# Side-chain swaps in a minibinder against GADD45 gamma

The target is growth arrest and DNA damage-inducible GADD45 gamma from Malacalcyonacea.

Target sequence: MKRIEEDGGFVLRYGKRTVRKAFADVISSAKKRSELVCGVYEAAQVLRRGGAENVQFCILVKSDDPANQVFCRLIEAYCCENRIKVIKVDSGVTLTLMADETTDEVHHCVLVQKPTELLEEQTRLAQQILACYMKNRETRSVLKIS

Starting binder sequence: MSRRGRPRTREERIERLRDALEKFSSQASKLIREARAKGDLARAAEVEKLLKLARGIILDKIEELQ

This is the structural model for those sequences.
């Protein structure tokens, strides 16, 4: 039996804490399966090798650094043309702790790759919540994870 | 489809990528010039590296689309 929020076929909006928890759950699950690509250079190499087809969504960190802003805008344009959804988050430090806690380097970009096998129900629900968020959000939305 | 009618053509997708590259390369070039004017050569090199990386991604996609 599938547990979903269906009133007219679409969930209109989840609360901020629910979305943040779903985000953390998806990242934790992908990390366990080595399905994360962490770092601007690492992400770029995957995208250049035709890996865009294997990307579920892209996480970008909102930055006050103009160079990172330019890079992020280019990656967003690339993702748009490849139908890769983008989630913007407020903290690179928090993202890095979630995705790659063993590094000293703060990541500004993380790719979540498509799973190769059926996921557990809890993770599938979290992915549905994130998919709803990405579908309904404004283009300027920033998910607070800090 | 419910998302906006017909998909963009190959030519339209290429043009959008070229426009993004041109616009954001201009912004990066400005940042490089500003850093060099301040004598911050490490910053200029960092921005140049990021621009080359992003340019490579966009140009590779354009080549793929033909």
């Amino acid at each position: 039996m599938k547990r979903i929020e269906e009133d007219g076929g679409f969930v209109l909006r989840y609360g901020k804490r629910t979305v943040r928890k779903a985000f953390a759950d998806v990242i934790s699950s992908a990390k366990k399966r080595s399905e994360l690509v962490c770092g601007v250079y690492e992400a770029a190499q995957v995208l250049r090798r035709g890996g865009a087809e294997n990307v579920q969504f892209c996480i970008l960190v909102k930055s006050d650094d103009p160079a990172n802003q330019v890079f992020c805008r280019l990656i967003e344009a690339y993702c748009c043309e490849n139908r890769i959804k983008v989630i913007k988050v407020d903290s690179g430090v928090t993202l890095t702790l979630m995705a790659d806690e063993t590094t000293d380097e703060v990541h500004h970009c993380v790719l979540v790759q498509k799973p190769t096998e059926l996921l557990e129900e809890q993770t599938r629900l979290a992915q549905q919540i994130l998919a709803c968020y990405m579908k309904n959000r404004e283009t300027r939305s920033v998910l607070k994870i800090s | 489809m419910s998302r906006r009618g017909r998909p963009r053509t190959r030519e339209e997708r290429i043009e959008r990528l070229r426009d993004a590259l041109e616009k954001f390369s201009s912004q990066a070039s400005k940042l490089i010039r500003e850093a060099r004017a301040k004598g911050d050569l490490a910053r200029a090199a960092e921005v140049e590296k990021l621009l080359k990386l992003a340019r490579g991604i966009i140009l590779d996609k354009i080549e793929e689309l033909q």

All structures and binding effects here are computational predictions, not experimental measurements.

(1) The first mutant swaps valine 47 to isoleucine and isoleucine 57 to arginine, both in binder helix 2, and is predicted to destabilize the complex strongly. Ile47 gains packing against target Ala67 and Phe71. Arg57 still lies against target Arg48 and Tyr78, but trades packing on Ala44 for a backbone hydrogen bond. The pose shifts, and binder Asp60 loses its salt bridge to Arg48. Placing a positive charge beside that arginine is a plausible cause.

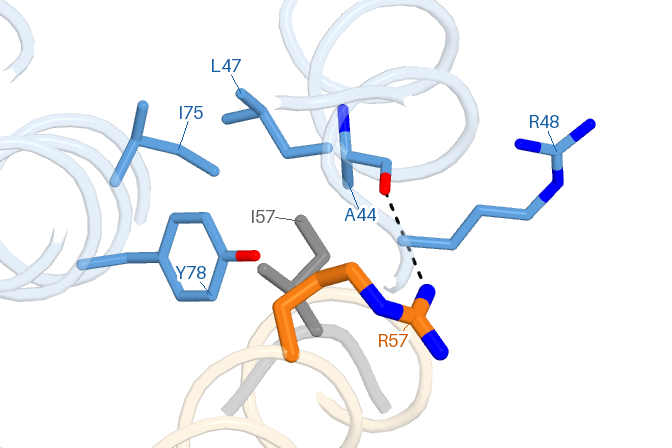
Isoleucine 57 to arginine near target Ala44, Arg48 and Tyr78, with the old side chain gray, the new one orange and target residues blue. Throughout, dashed lines are the polar contacts of just the one model drawn; some don't hold up in repeat predictions, and the text doesn't count them.

(2) With isoleucine 57 to tyrosine and aspartate 60 to asparagine in helix 2, predicted affinity is much lower than for the starting design. Tyr57 keeps isoleucine's partners and also reaches target Leu47 and Phe71. Neutral Asn60 exchanges the salt bridge to target Arg48 for a backbone hydrogen bond. The broader packing does not rescue the pair, perhaps because the ring fits poorly or the charge is missed.

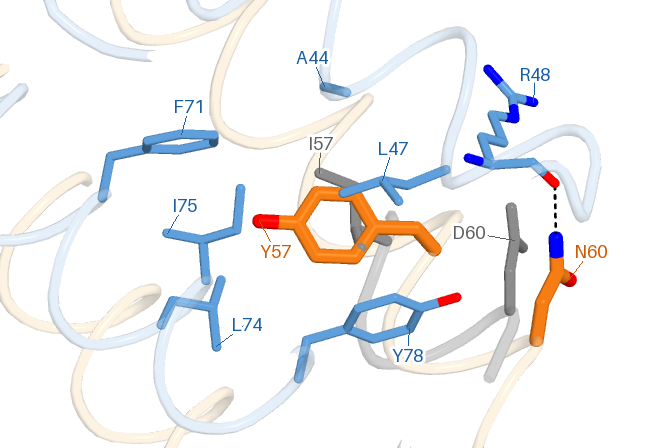
Isoleucine 57 to tyrosine and aspartate 60 to asparagine, with target Leu47, Arg48, Phe71 and Tyr78.

(3) Lysine 49 to tryptophan, paired with isoleucine 57 to tyrosine, is predicted to be highly deleterious. In the starting design, Lys49 of helix 2 rests on target Tyr41, while Ile57 sits among target Ala44, Arg48 and Tyr78. The mutant yields no reliable binding geometry, so crowding by the larger rings is only a conjecture.

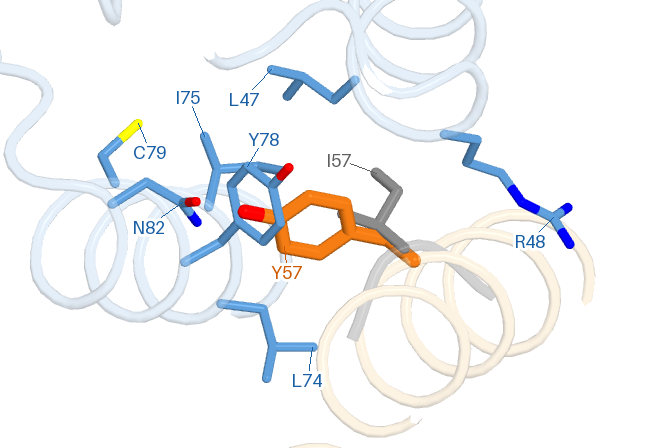
Isoleucine 57 to tyrosine, laid onto the earlier design's pose, near target Leu47, Arg48 and Tyr78.

(4) Swapping phenylalanine 24 to aspartate in helix 1 and arginine 43 to tyrosine in helix 2 is predicted to be neutral, and the starting design is retained. Asp24 keeps the ring's contacts with target Arg73 and Leu74, reaches Val70 and forms a salt bridge with Arg73. Tyr43 replaces a salt bridge to target Asp65 with hydrogen bonds to Asp65 and the Ala67 backbone. Binder Arg16 loses its salt bridge to target Glu81, so gains and losses may cancel.

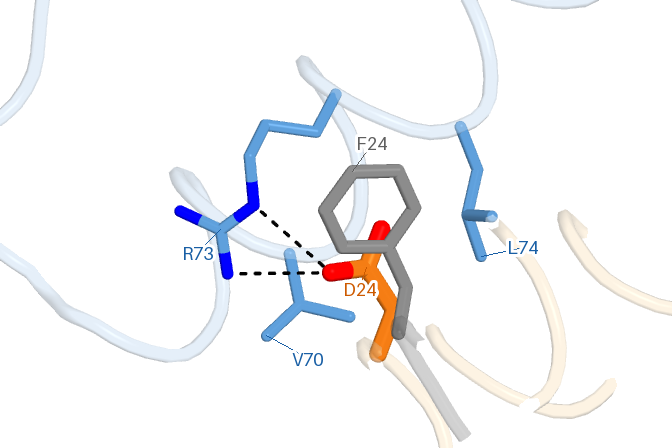
Phenylalanine 24 to aspartate, with target Val70, Arg73 and Leu74.

(5) For arginine 3 to tyrosine with isoleucine 57 to aspartate, predicted affinity falls sharply. The mutant cannot be placed on the target with confidence. Binder Arg3 lies in a loop and has no consistent target contact, making position 57 the likelier cause. A short, charged aspartate would be a poor substitute for isoleucine against target Ala44 and Tyr78, even with Arg48 nearby.

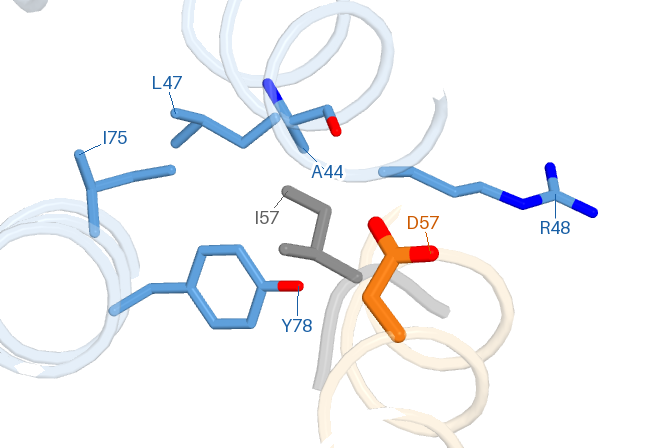
Isoleucine 57 to aspartate, with target Ala44, Arg48 and Tyr78.

(6) Arginine 13 to methionine in helix 1 and arginine 43 to glutamate in helix 2 are together predicted to destabilize the complex. Met13 still lies against target Glu81 but loses arginine's salt bridge and backbone hydrogen bond. Glu43 cannot pair with target Asp65 and only grazes Pro66. Binder Arg8 picks up a salt bridge to Glu81, apparently without making up for the lost charge pairing.

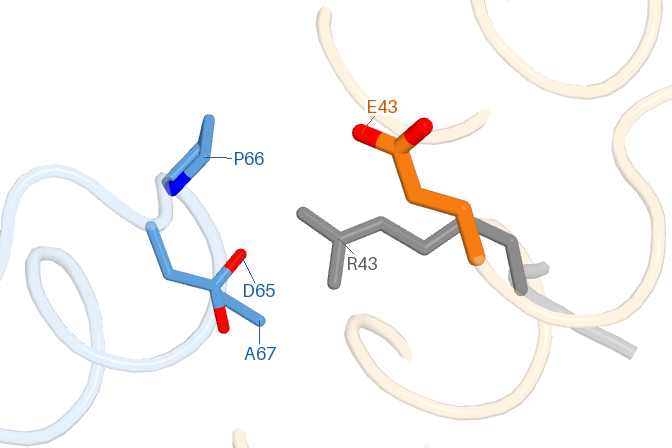
Arginine 43 to glutamate, with target Asp65, Pro66 and Ala67.

(7) Changing lysine 49 to proline and lysine 61 to valine in helix 2 gives a much lower predicted affinity. Pro49 has little of lysine's contact with target Tyr41, and proline tends to disrupt helices. Val61 still meets target Tyr78 but loses the packing and hydrogen bond to Asn82. Either swap could account for the decline.

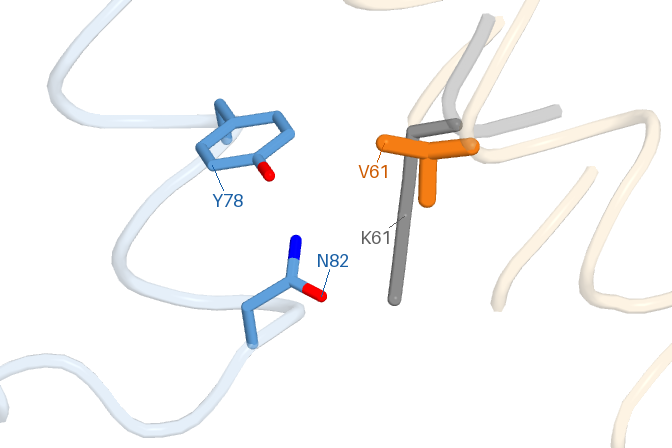
Lysine 61 to valine, with target Tyr78 and Asn82.

(8) Leucine 21 to glutamine, alone in helix 1, is predicted to be deleterious. Both side chains merely brush target Leu74, so the contacts do not explain the result. Leucine may suit this nonpolar neighbor better, or help hold the binder's helices together.

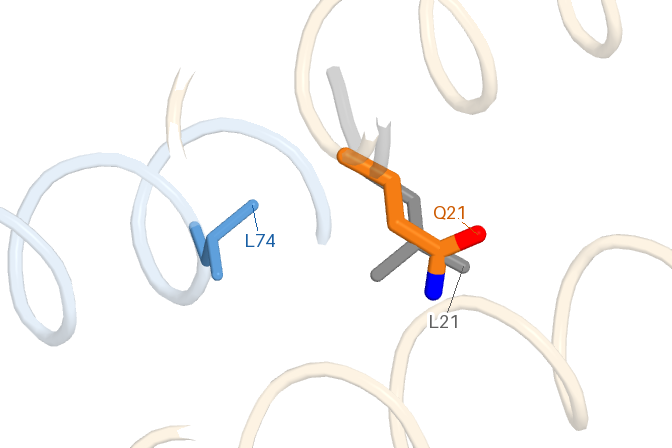
Leucine 21 to glutamine, with target Leu74.

(9) The helix 1 pair leucine 17 to phenylalanine and leucine 21 to glutamate is predicted to destabilize the complex greatly. Phe17 keeps leucine's contact with target Glu81 and adds Tyr78, but Glu21 loses the light contact with target Leu74. Binder Lys61 also stops packing against target Asn82. A charge at position 21 is probably costly, given the glutamine result, though the new ring may contribute.

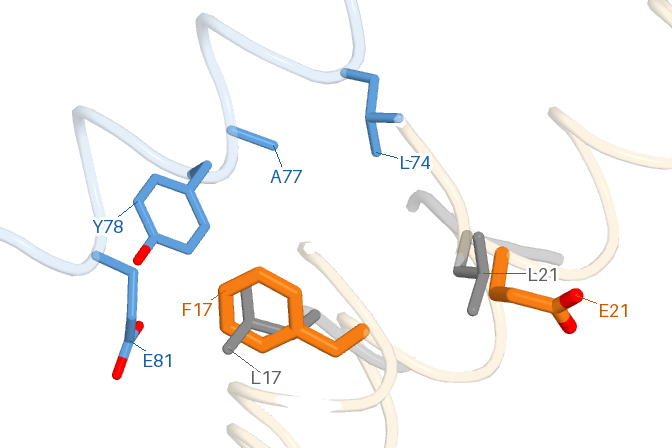
Leucine 17 to phenylalanine and leucine 21 to glutamate, with target Leu74, Tyr78 and Glu81.

(10) Arginine 13 to leucine in helix 1, with leucine 53 to glycine in helix 2, is predicted to be severely deleterious. No dependable pose emerges. Leucine cannot reproduce the charge pairing with target Glu81, and glycine removes the side chain that covers target Val40, Tyr41 and Ala44. Glycine may also loosen the helix.

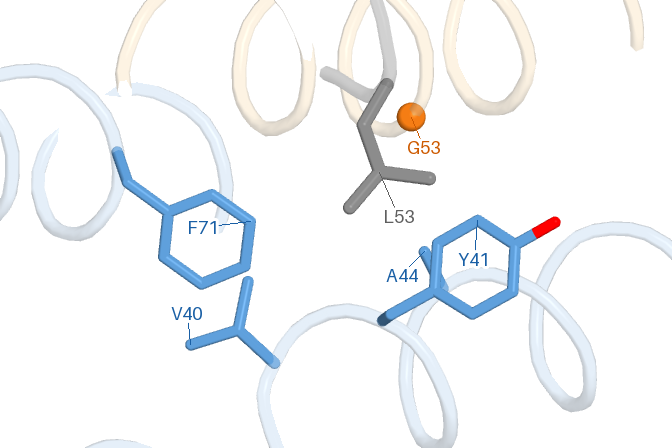
Leucine 53 to glycine, with target Val40, Tyr41, Ala44 and Phe71.

(11) When leucine 31 to phenylalanine in helix 1 accompanies glycine 56 to tyrosine in helix 2, predicted affinity is far lower. Phe31 meets target Pro66 and Ala67, just as leucine does. Tyr56 presses against target Arg48, which glycine hardly reaches, and binder Asp60 loses its salt bridge to that arginine. The tyrosine may be obstructing the charge pair.

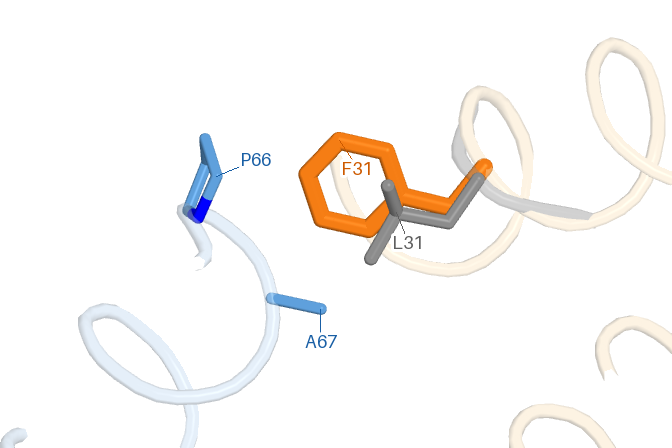
Leucine 31 to phenylalanine, with the old binder laid onto the new pose, near target Pro66 and Ala67.

(12) Glutamate 64 to arginine, near the end of helix 2, is predicted to stabilize the complex. Glu64 has no consistent target contact, and Arg64 only skims target Leu47, Arg48 and Tyr78. Such light contacts do not readily explain the gain, which might instead reflect altered charge near the binder's C terminus. This mutant becomes the best design so far and the basis for further swaps.

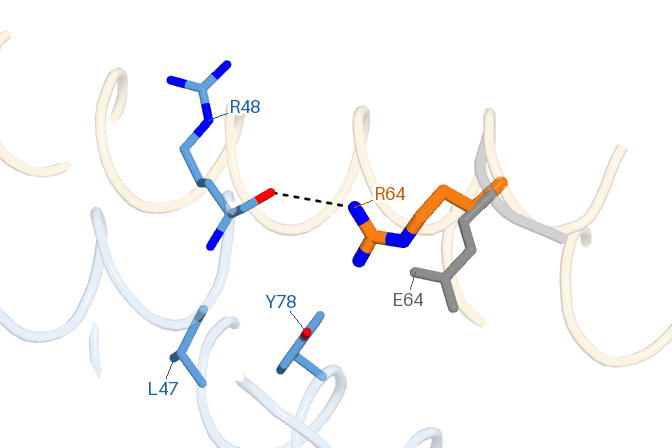
Glutamate 64 to arginine, with target Leu47, Arg48 and Tyr78.

(13) Phenylalanine 24 to serine in helix 1 leaves predicted affinity essentially unchanged and is not kept. Ser24 still contacts target Leu74 and hydrogen-bonds to Arg73 and the Val70 backbone. Binder Leu21 now packs against Leu74, and binder Gln27 engages Val70 and Arg73. The ring appears dispensable, perhaps because neighbors compensate when it is removed.

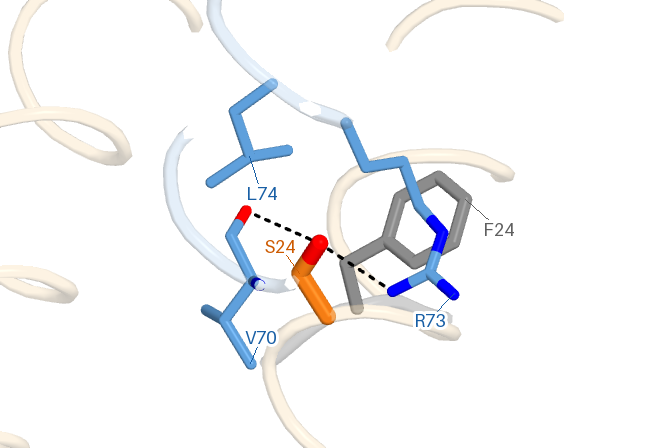
Phenylalanine 24 to serine, with target Val70, Arg73 and Leu74.

(14) Arginine 16 to methionine and leucine 21 to arginine, both in helix 1, are predicted to be strongly deleterious. In the best design so far, Arg16 only grazes target Cys80, and Met16 loses even that. Arg21, like leucine, brushes target Leu74, but binder Ile58 no longer packs against Leu74, nor Lys61 against target Asn82. A charge at position 21 may disturb how helix 2 sits.

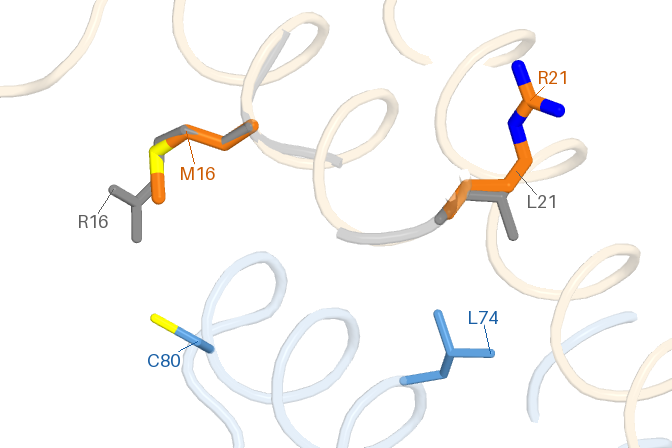
Arginine 16 to methionine and leucine 21 to arginine, with target Leu74 and Cys80.

(15) Lysine 49 to arginine in helix 2 lowers predicted affinity. Lysine lies against target Tyr41, whereas arginine makes no lasting target contact. Since the charge is preserved, the lost packing is a plausible explanation in this background.

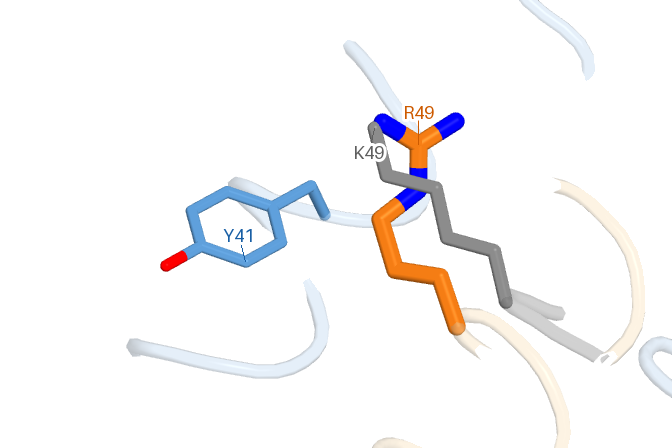
Lysine 49 to arginine, with target Tyr41.

(16) Arginine 13 to phenylalanine in helix 1 is predicted to destabilize the complex substantially. The ring keeps contact with target Glu81 but cannot form the salt bridge, and binder Arg6 comes close to the like-charged target Arg83. This single swap suggests that position 13 needs its positive charge, in keeping with the methionine and leucine mutants.

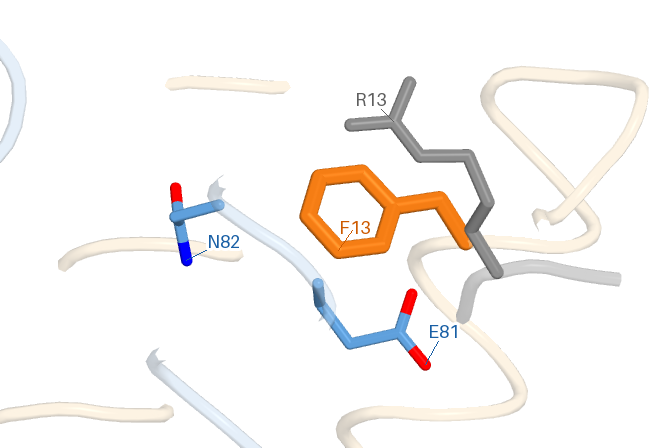
Arginine 13 to phenylalanine, with target Glu81 and Asn82.

(17) For aspartate 60 to glutamine in helix 2, predicted affinity is lower. Gln60 packs against target Arg48 and hydrogen-bonds to its backbone, but the salt bridge is gone. As with asparagine, a neutral amide seems an inadequate replacement for the acid.

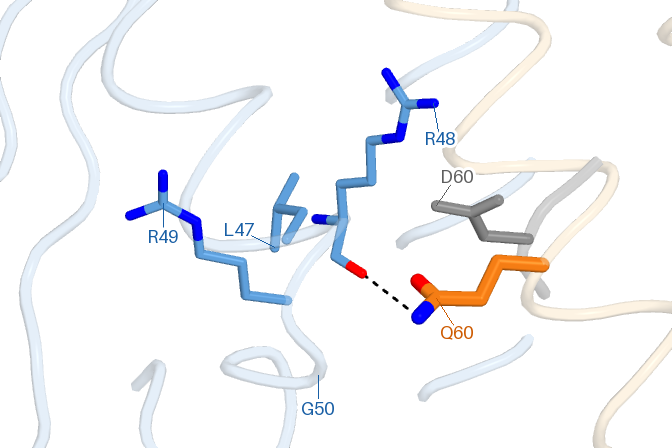
Aspartate 60 to glutamine, with target Leu47, Arg48, Arg49 and Gly50.

(18) Alanine 20 to aspartate with leucine 21 to phenylalanine, in helix 1, is predicted to be deleterious. Ala20 lightly touches target Leu74 and Ala77, while Asp20 packs against Ala77. Phe21 gets no more contact with Leu74 than leucine does. Binder Val47 and Ala54 lose their packing on target Ala67 and Phe71, respectively, suggesting that added bulk or charge here unsettles helix 2.

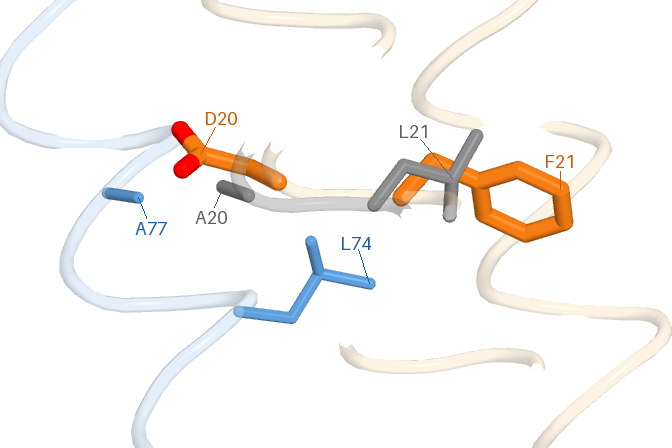
Alanine 20 to aspartate and leucine 21 to phenylalanine, with target Leu74 and Ala77.

(19) Phenylalanine 24 to valine in helix 1, combined with lysine 49 to arginine in helix 2, is predicted to be beneficial, and both swaps are kept. Val24 retains target Arg73 and Leu74 and adds Val70. Binder Leu21 and Ala28 gain packing on Leu74 and Val70, respectively, and binder Gln27 hydrogen-bonds to Arg73. Arg49 leaves target Tyr41 and only skims Val40. Because that swap alone lowers predicted affinity, valine is the likely source of the gain, perhaps by letting helix 1 settle closer while keeping a nonpolar contact.

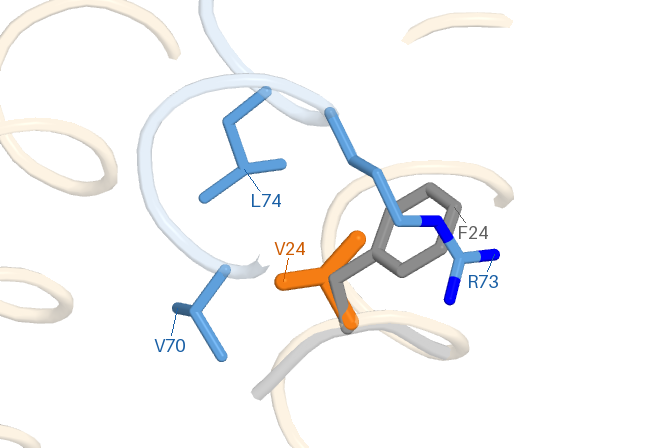
Phenylalanine 24 to valine, with target Val70, Arg73 and Leu74.

Mutant 19 is the best design overall, carrying phenylalanine 24 to valine, lysine 49 to arginine and glutamate 64 to arginine. Its predicted affinity is much higher than that of the starting design, and its interface is modelled with confidence.

Final binder sequence: MSRRGRPRTREERIERLRDALEKVSSQASKLIREARAKGDLARAAEVERLLKLARGIILDKIERLQ

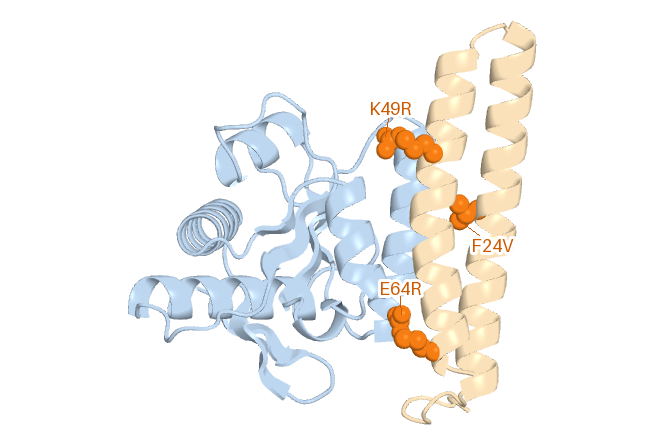
The whole final complex, with the target pale blue, the binder pale orange and side chains that differ from the start as orange spheres.

The predictions favor a binder whose helix 2 lays aliphatic side chains across the target's helices. Binder Leu50, Leu53, Ala54, Ile57 and Ile58 cover target Val40, Tyr41, Ala44, Phe71, Leu74 and Tyr78. Every mutant that replaces Ile57 with a charged or aromatic residue fares much worse, although each carries a second swap. On helix 1, the predictions favor leucine at position 21 and a compact nonpolar residue at position 24, facing target Val70, Arg73 and Leu74. Small polar residues at position 24 are tolerated without a gain.

Around this core, the predictions favor complementary charges, most clearly binder Arg13 against target Glu81 and binder Asp60 against target Arg48. Binder Arg43 pairs with target Asp65, though a hydrogen-bonding tyrosine is tolerated there in one double mutant, and binder Lys61 reaches target Asn82. Arginine is preferred over glutamate at position 64 despite little direct contact. The changes to avoid are removing the charge at positions 13 or 60, putting polar or charged residues at position 21, and probably adding bulk beside target Arg48 or introducing proline or glycine into helix 2.